Engineer: The target is the bacterial flagellar protein FlaF: MQEATDAYTKVGKITRTPRDLEASLLLKAASQLQSIKDNWGSESEKLEEALLYNRKLWTIFMSTITQADNPMPIDVKNNIASLGAFVLHQTLVVQNGPGTSDMLTSLISINRELAAGLHASAA

The starting design is a 63-residue minibinder: MTAKQAKHFVRAAKEALKVAAEFYKENPGDKLLLDIFENISDIYQKMKSYYEEVKRKEEEENQ

The two are predicted to dock like this:
């Protein structure tokens, strides 16, 4: 009964675009880092996990952005990939240093701005 | 892509540039930090140039 109904609910659902998925994950990474920044004294142990998440996300994102089937303009793809190299480096700097909550601000801001730029505009 | 989307990418690059500039300023003469700063500065300028081109196209569409 529900199997046939589930097949037909596809008309009412909108499949998330790859850009919207990427934006969502960037915002999740930023949110995790923001929570740690806001609760530095009690959540600093979570910092390594959040930085690892951000590093894994950016590693995958840089790999997928270089794919020929990614429809973004080539100049944009190249610029974001180069920015990604900085993000990975900065994530490592925060990971290996004594760490202050202020060091998270740039990672949070970059992820949020990238996510805003990746969201598909209604025409 | 829209000018609004492109502007967000400029803002992301600007944030990276601020950090890279600060690191180099605190460590003058470090060749790695200089390379990082120059690379990010180049990315920022390229993203700005792309934004200005998209913005110009949008203005032409509205004339």
């Amino acid at each position: 009964m529900q199997e046939a109904t589930d097949a037909y609910t596809k008309v009412g659902k909108i499949t998330r675009t790859p850009r919207d998925l990427e934006a969502s994950l960037l915002l999740k990474a930023a949110s995790q880092l923001q929570s740690i920044k806001d609760n530095w004294g009690s959540e600093s142990e979570k910092l390594e996990e959040a930085l690892l998440y951000n590093r894994k996300l950016w590693t995958i994102f840089m790999s997928t952005i270089t794919q020929a089937d990614n429809p973004m303009p080539i100049d944009v793809k190249n610029n974001i990939a180069s920015l990604g190299a900085f993000v990975l480096h900065q994530t490592l700097v925060v990971q290996n240093g004594p760490g202050t909550s202020d060091m998270l601000t740039s990672l949070i801001s970059i992820n949020r701005e990238l996510a805003a730029g990746l969201h598909a505009s209604a025409a | 892509m829209t000018a609004k989307q492109a502007k967000h990418f400029v803002r992301a690059a600007k944030e990276a540039l601020k950090v890279a500039a600060e690191f180099y300023k605190e460590n003058p003469g470090d060749k790695l930090l200089l390379d990082i700063f120059e690379n990010i500065s180049d990315i920022y300028q390229k993203m700005k140039s792309y934004y200005e081109e998209v913005k110009r196209k949008e203005e032409e569409e509205n004339q």

How does it sit?

Analyst: Two binder helices lie against a mostly helical face of FlaF. On the first, Phe9 nestles among the target's Val76, Ile80, Leu114, Gly117 and Leu118, while Gln5 and His8 hydrogen-bond to the target's Gly117 backbone and Glu113, respectively. The second runs along the target from Pro73 to His89. Both helices meet the target's Phe86. All structures and binding effects here are computed, and only experiments could confirm them.

Engineer: What does R11Y+A13P+E15Q do to the binder?

Analyst: It ranks far worse, with no reliable placement on FlaF. Originally, binder Arg11 meets the target's Glu113, Ala13 grazes Leu83, and Glu15 lies against Ser106, Ser109 and Ile110. Proline disrupts a helix's backbone hydrogen bonds, making it a plausible but unproven culprit.

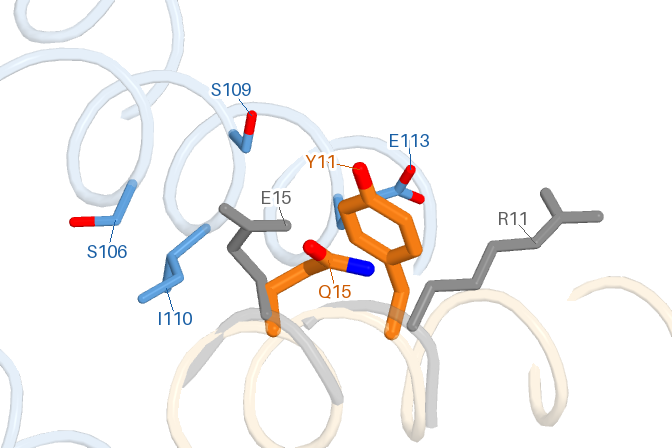
E15Q and R11Y overlaid on the earlier pose near target Ser106, Ser109, Ile110 and Glu113, with old side chains gray, new ones orange and target residues blue. The close-ups each come from a single predicted structure, whose polar contacts are dashed; the discussion ignores those that don't recur across predictions.

Engineer: And R11I alone?

Analyst: That is predicted to be neutral, so the template, our best design so far, stays. Isoleucine touches the target's Glu113 as arginine does, suggesting that a positive charge is dispensable here.

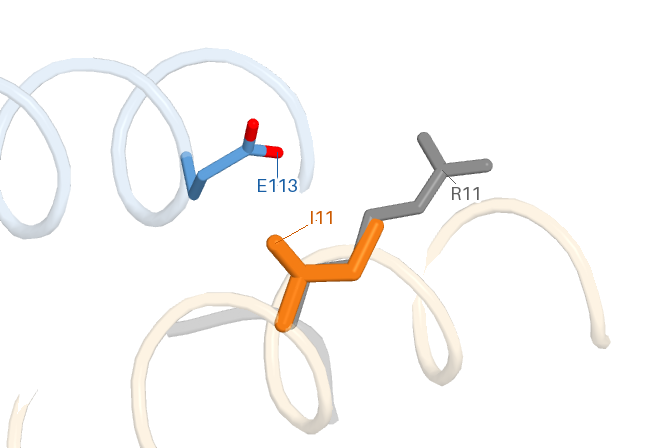
R11I beside the target's Glu113.

Engineer: How does T2L+M47Q fare?

Analyst: Predicted affinity falls sharply, and the pose becomes uncertain. Binder Thr2, in a loop, has no lasting target contact, whereas Met47 on the second helix rests against the target's Asn79 and Ile80. Polar glutamine may suit that partly greasy spot poorly, though the mutations aren't separated.

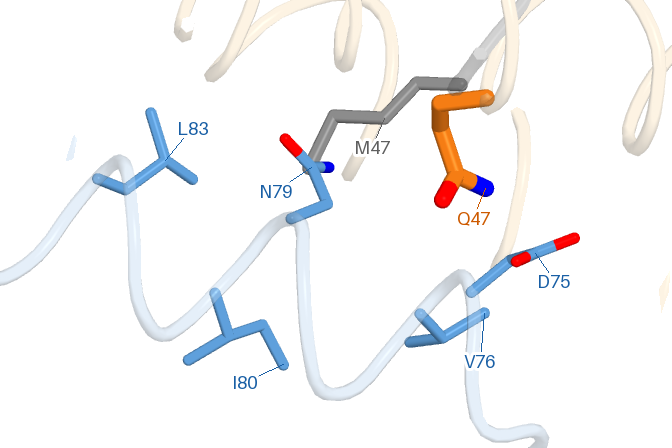
M47Q with target Val76, Asn79, Ile80 and Leu83.

Engineer: What about Q5N+I40R?

Analyst: It scores far below the template and has no dependable pose. Asparagine may be too short for binder Gln5's hydrogen bond to the target's Gly117 backbone. Arginine brings a charge where binder Ile40 covers the target's Phe86. Either could be costly.

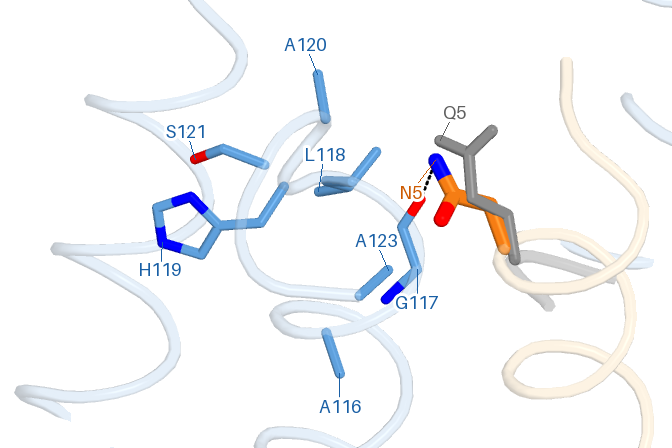
Q5N near the target's Ala116, Gly117, Leu118 and His119.

Engineer: What if the mutation is Q5R?

Analyst: It is predicted to impair binding. Arginine rests against the target's Ala120, giving up glutamine's contact and hydrogen bond with Gly117. Glutamine's reach and amide group seem well matched to that stretch of backbone.

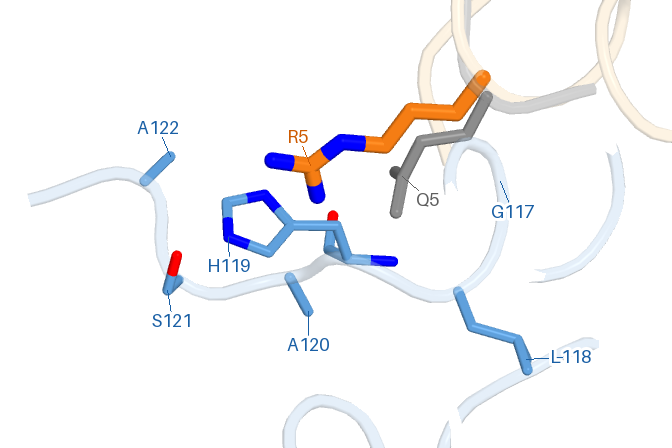
Q5R near the target's Gly117, His119 and Ala120.

Engineer: How does A16V+A20L+F23Y compare?

Analyst: It ranks far worse, and the model cannot place it confidently. In the template's first helix, Ala16 sits against the target's Phe86, Ala20 just brushes that ring, and Phe23 meets target Gln90 and Val93. All three side chains grow, so crowding is a reasonable guess.

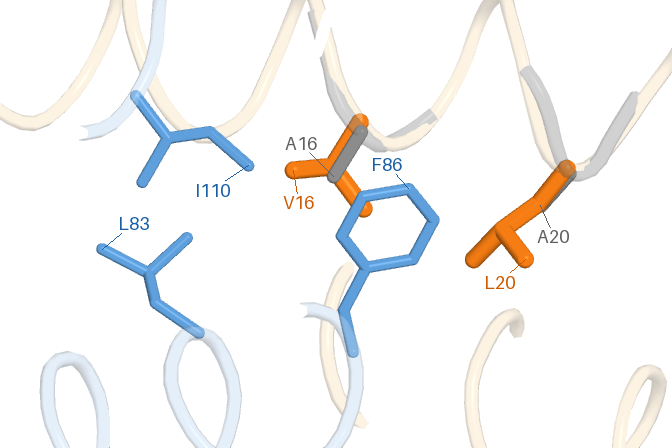
A16V and A20L with target Leu83, Phe86 and Ile110.

Engineer: And I43V?

Analyst: Predicted affinity rises sharply, and this becomes the template. Valine, on the second helix, keeps isoleucine's contact with the target's Ser82, while binder Ile40 now reaches the target's Leu83. Removing a methyl group may let the helix settle more snugly.

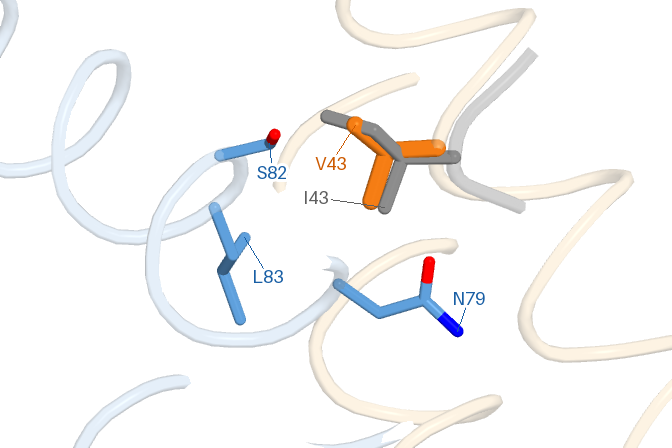
I43V with target Asn79, Ser82 and Leu83.

Engineer: What happens with M1T?

Analyst: It scores level with the template and isn't kept. Binder Met1 leans on the target's Val76, whereas threonine only skims Ala120 and Ser121. Other contacts shuffle: binder Phe9, for example, trades the target's Leu118 for Met72. The terminal residue seems to matter little.

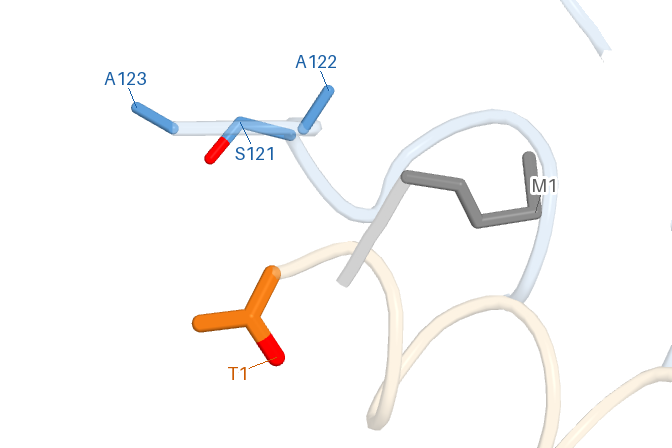
M1T near target Ser121, Ala122 and Ala123, with the old binder overlaid on the new pose.

Engineer: What is the prediction for N39T+I40M?

Analyst: The pair is predicted to be beneficial and joins the template. On the second helix, Asn39 has no steady partner, while threonine lightly touches the target's Ser82. Met40 keeps isoleucine's contacts with target Leu83 and Phe86 and adds Ser82, although binder Phe23 loses the target's Val93. Flexible, nonpolar methionine may follow this surface better, but either mutation could contribute.

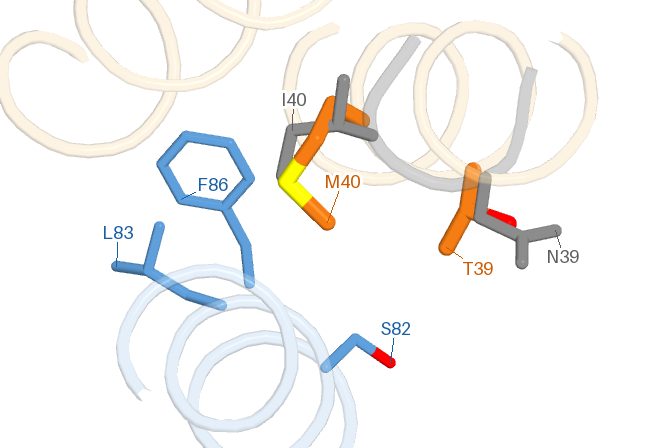
I40M and N39T with target Ser82, Leu83 and Phe86.

Engineer: Does K31E change anything?

Analyst: Predicted affinity holds steady, and so does the template. Neither lysine nor glutamate at this second-helix position keeps contact with FlaF, which probably explains why reversing the charge matters so little.

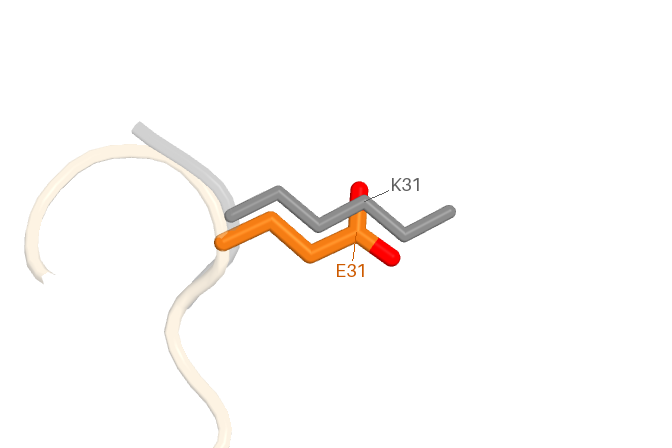
K31E, with no target residue close enough to draw.

Engineer: How about F9Y+A12I+A16V?

Analyst: It is predicted to impair binding severely, leaving no trustworthy pose. Tyrosine adds a hydroxyl where binder Phe9 fills a largely nonpolar pocket. Binder Ala12 and Ala16, against the target's Ile110 and Phe86 respectively, gain branched side chains that may not fit. Both mutants containing A16V fare badly, but neither isolates it.

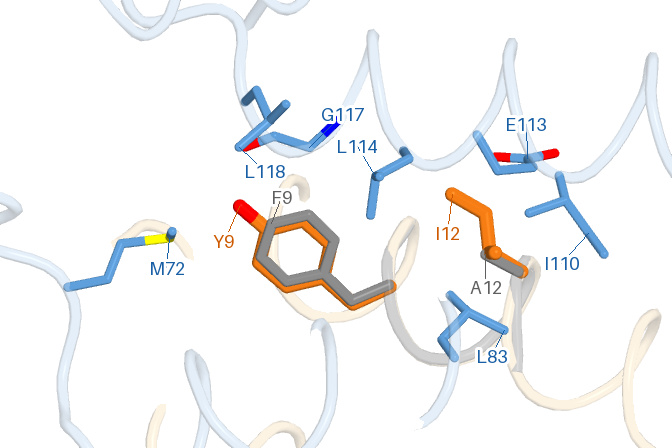
F9Y and A12I overlaid on the earlier pose near target Met72, Ile110, Leu114 and Leu118.

Engineer: And R11I+A12R?

Analyst: This mutant ranks far worse, with its position on FlaF unresolved. Since R11I alone is predicted to be neutral on the starting design, suspicion falls on A12R. A long, charged side chain probably cannot fit where the binder's alanine meets the target's Ile110.

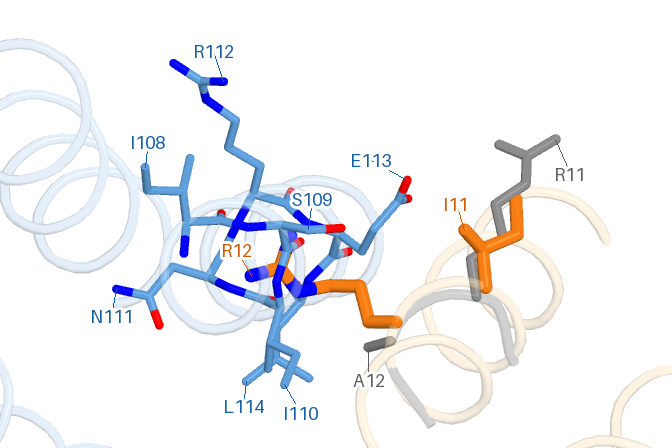
A12R and R11I overlaid on the earlier pose near target Ser109, Ile110 and Glu113.

Engineer: Where does R11Y+V43N+Y50K land?

Analyst: Far below the template in the ranking. Binder Tyr11 still touches the target's Glu113. Asn43 hydrogen-bonds to the target's Asn79, which valine only rests against, and also meets Ser82. Lys50 forms a salt bridge with the target's Asp75 but abandons tyrosine's contacts with Pro73 and Val76. Meanwhile, binder Phe9 loses target Met72 and Ile80. The new polar bonds apparently cannot repay the lost nonpolar contact.

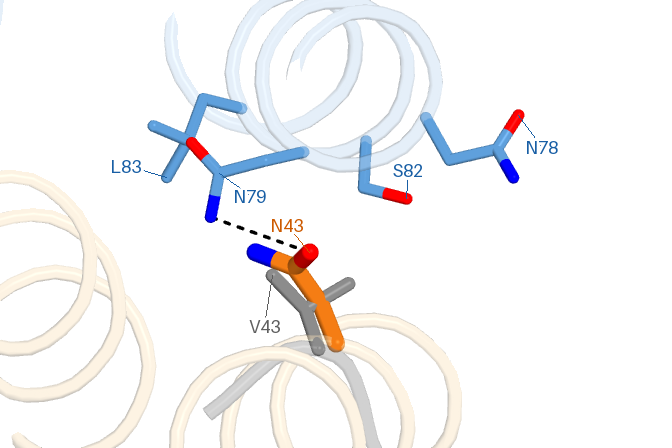
V43N with target Asn78, Asn79, Ser82 and Leu83.

Engineer: What does V43I do on this template?

Analyst: It is predicted to be deleterious, so valine stays. Isoleucine touches the target's Asn79, Ser82 and Leu83, while valine here meets only Asn79. The contacts alone don't explain the drop, but the smaller residue is favored in both backgrounds.

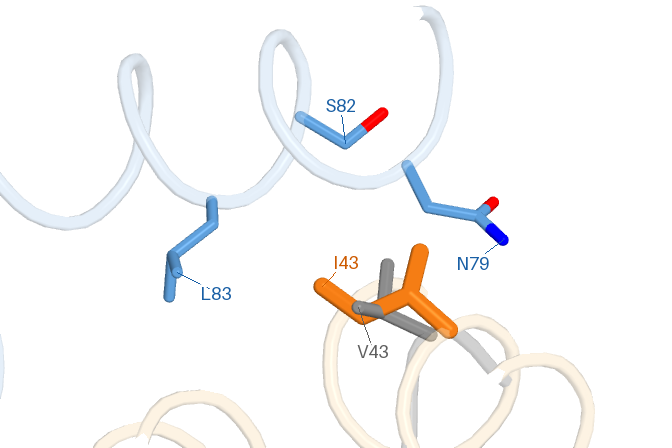
V43I with target Asn79, Ser82 and Leu83.

Engineer: What comes of K46N+M47F+K48H?

Analyst: It is predicted to improve binding and becomes the template. Binder Lys46 only grazes the target's Asn79, whereas asparagine lies against it and forms a hydrogen bond. Phe47 keeps methionine's contacts with target Asn79 and Ile80, using a broader nonpolar face. Binder position 48 has no steady target contact before or after. The amide pairing and the ring may both help, but their shares are unknown.

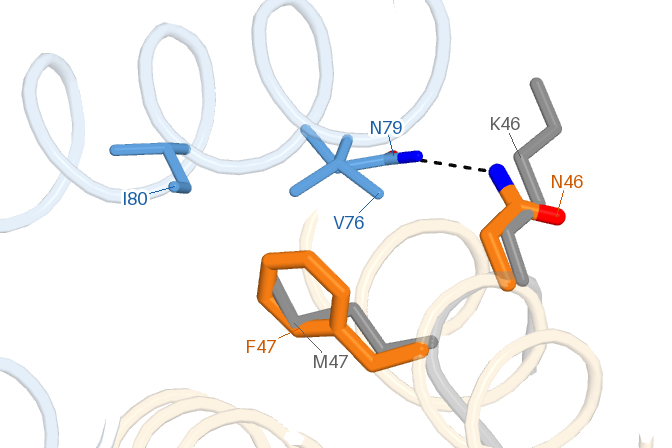
M47F and K46N with target Val76, Asn79 and Ile80.

Engineer: And N62A?

Analyst: It ranks about the same and isn't carried forward. Near the end of the binder's second helix, neither asparagine nor alanine engages FlaF, consistent with the lack of effect.

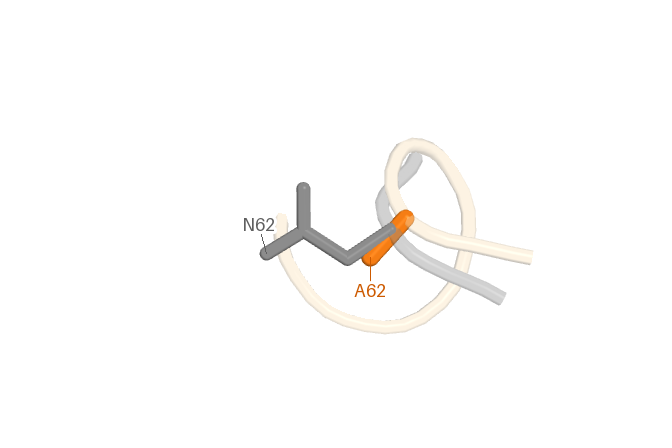
N62A, with no target residue near enough to show.

Engineer: How does K4R+A13V+F23L do?

Analyst: Predicted affinity falls, so the template stands. Binder Lys4 hydrogen-bonds to the target's Ala123 backbone, while arginine merely skims Ala116 and His119. Val13 contacts the target's Leu83 more fully than alanine, but Leu23 only brushes target His89 and Gln90, loosening phenylalanine's hold on Gln90. The losses at binder positions 4 and 23 may outweigh the added contact.

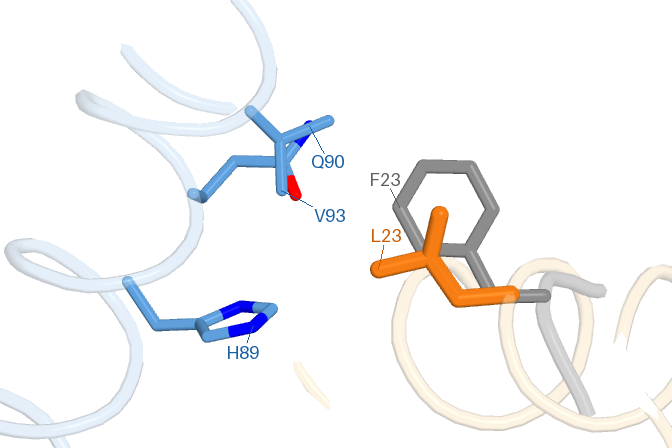
F23L with target His89, Gln90 and Val93.

Engineer: Which design is best overall?

Analyst: The one carrying N39T+I40M+I43V+K46N+M47F+K48H, all on the second helix. It ranks far better than the start, and its predicted interface is confident.

Its sequence is: MTAKQAKHFVRAAKEALKVAAEFYKENPGDKLLLDIFETMSDVYQNFHSYYEEVKRKEEEENQ

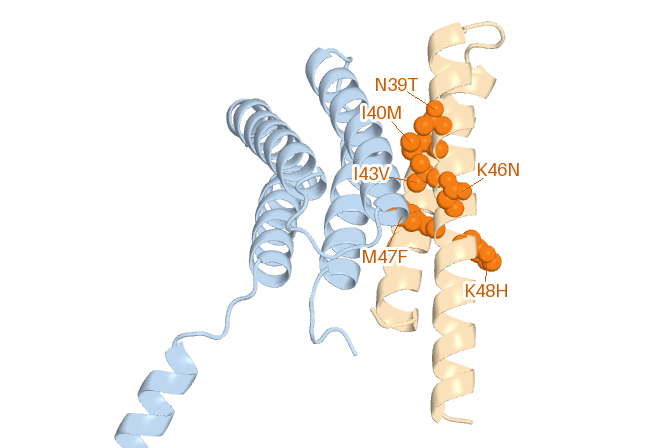
The whole final complex, with FlaF pale blue, the binder pale orange and side chains that differ from the start as orange spheres.

Engineer: So what does FlaF want from a binder?

Analyst: On the binder's first helix, the predictions favor keeping Phe9 in the nonpolar pocket, Gln5 bonded to the target's backbone and His8 paired with the target's Glu113. They favor small alanines at binder positions 12 and 16, facing target Ile110 and Phe86, and retaining Phe23 against target Gln90.

On the second helix, the clearest preference is valine over isoleucine at 43. The favored set also has Met40 across the target's Ser82, Leu83 and Phe86, Asn46 bonded to the target's Asn79, Phe47 against the target's Ile80, and Tyr50 over the target's Pro73 and Val76. Binder positions 1, 11, 31 and 62 tolerate the single mutations tried.

The predictions argue against proline within the first helix, extra bulk at its close-fitting alanines, and polar or charged replacements for nonpolar contacts. Much of that evidence comes from combined mutations, so it is firmer as a pattern than for any one residue.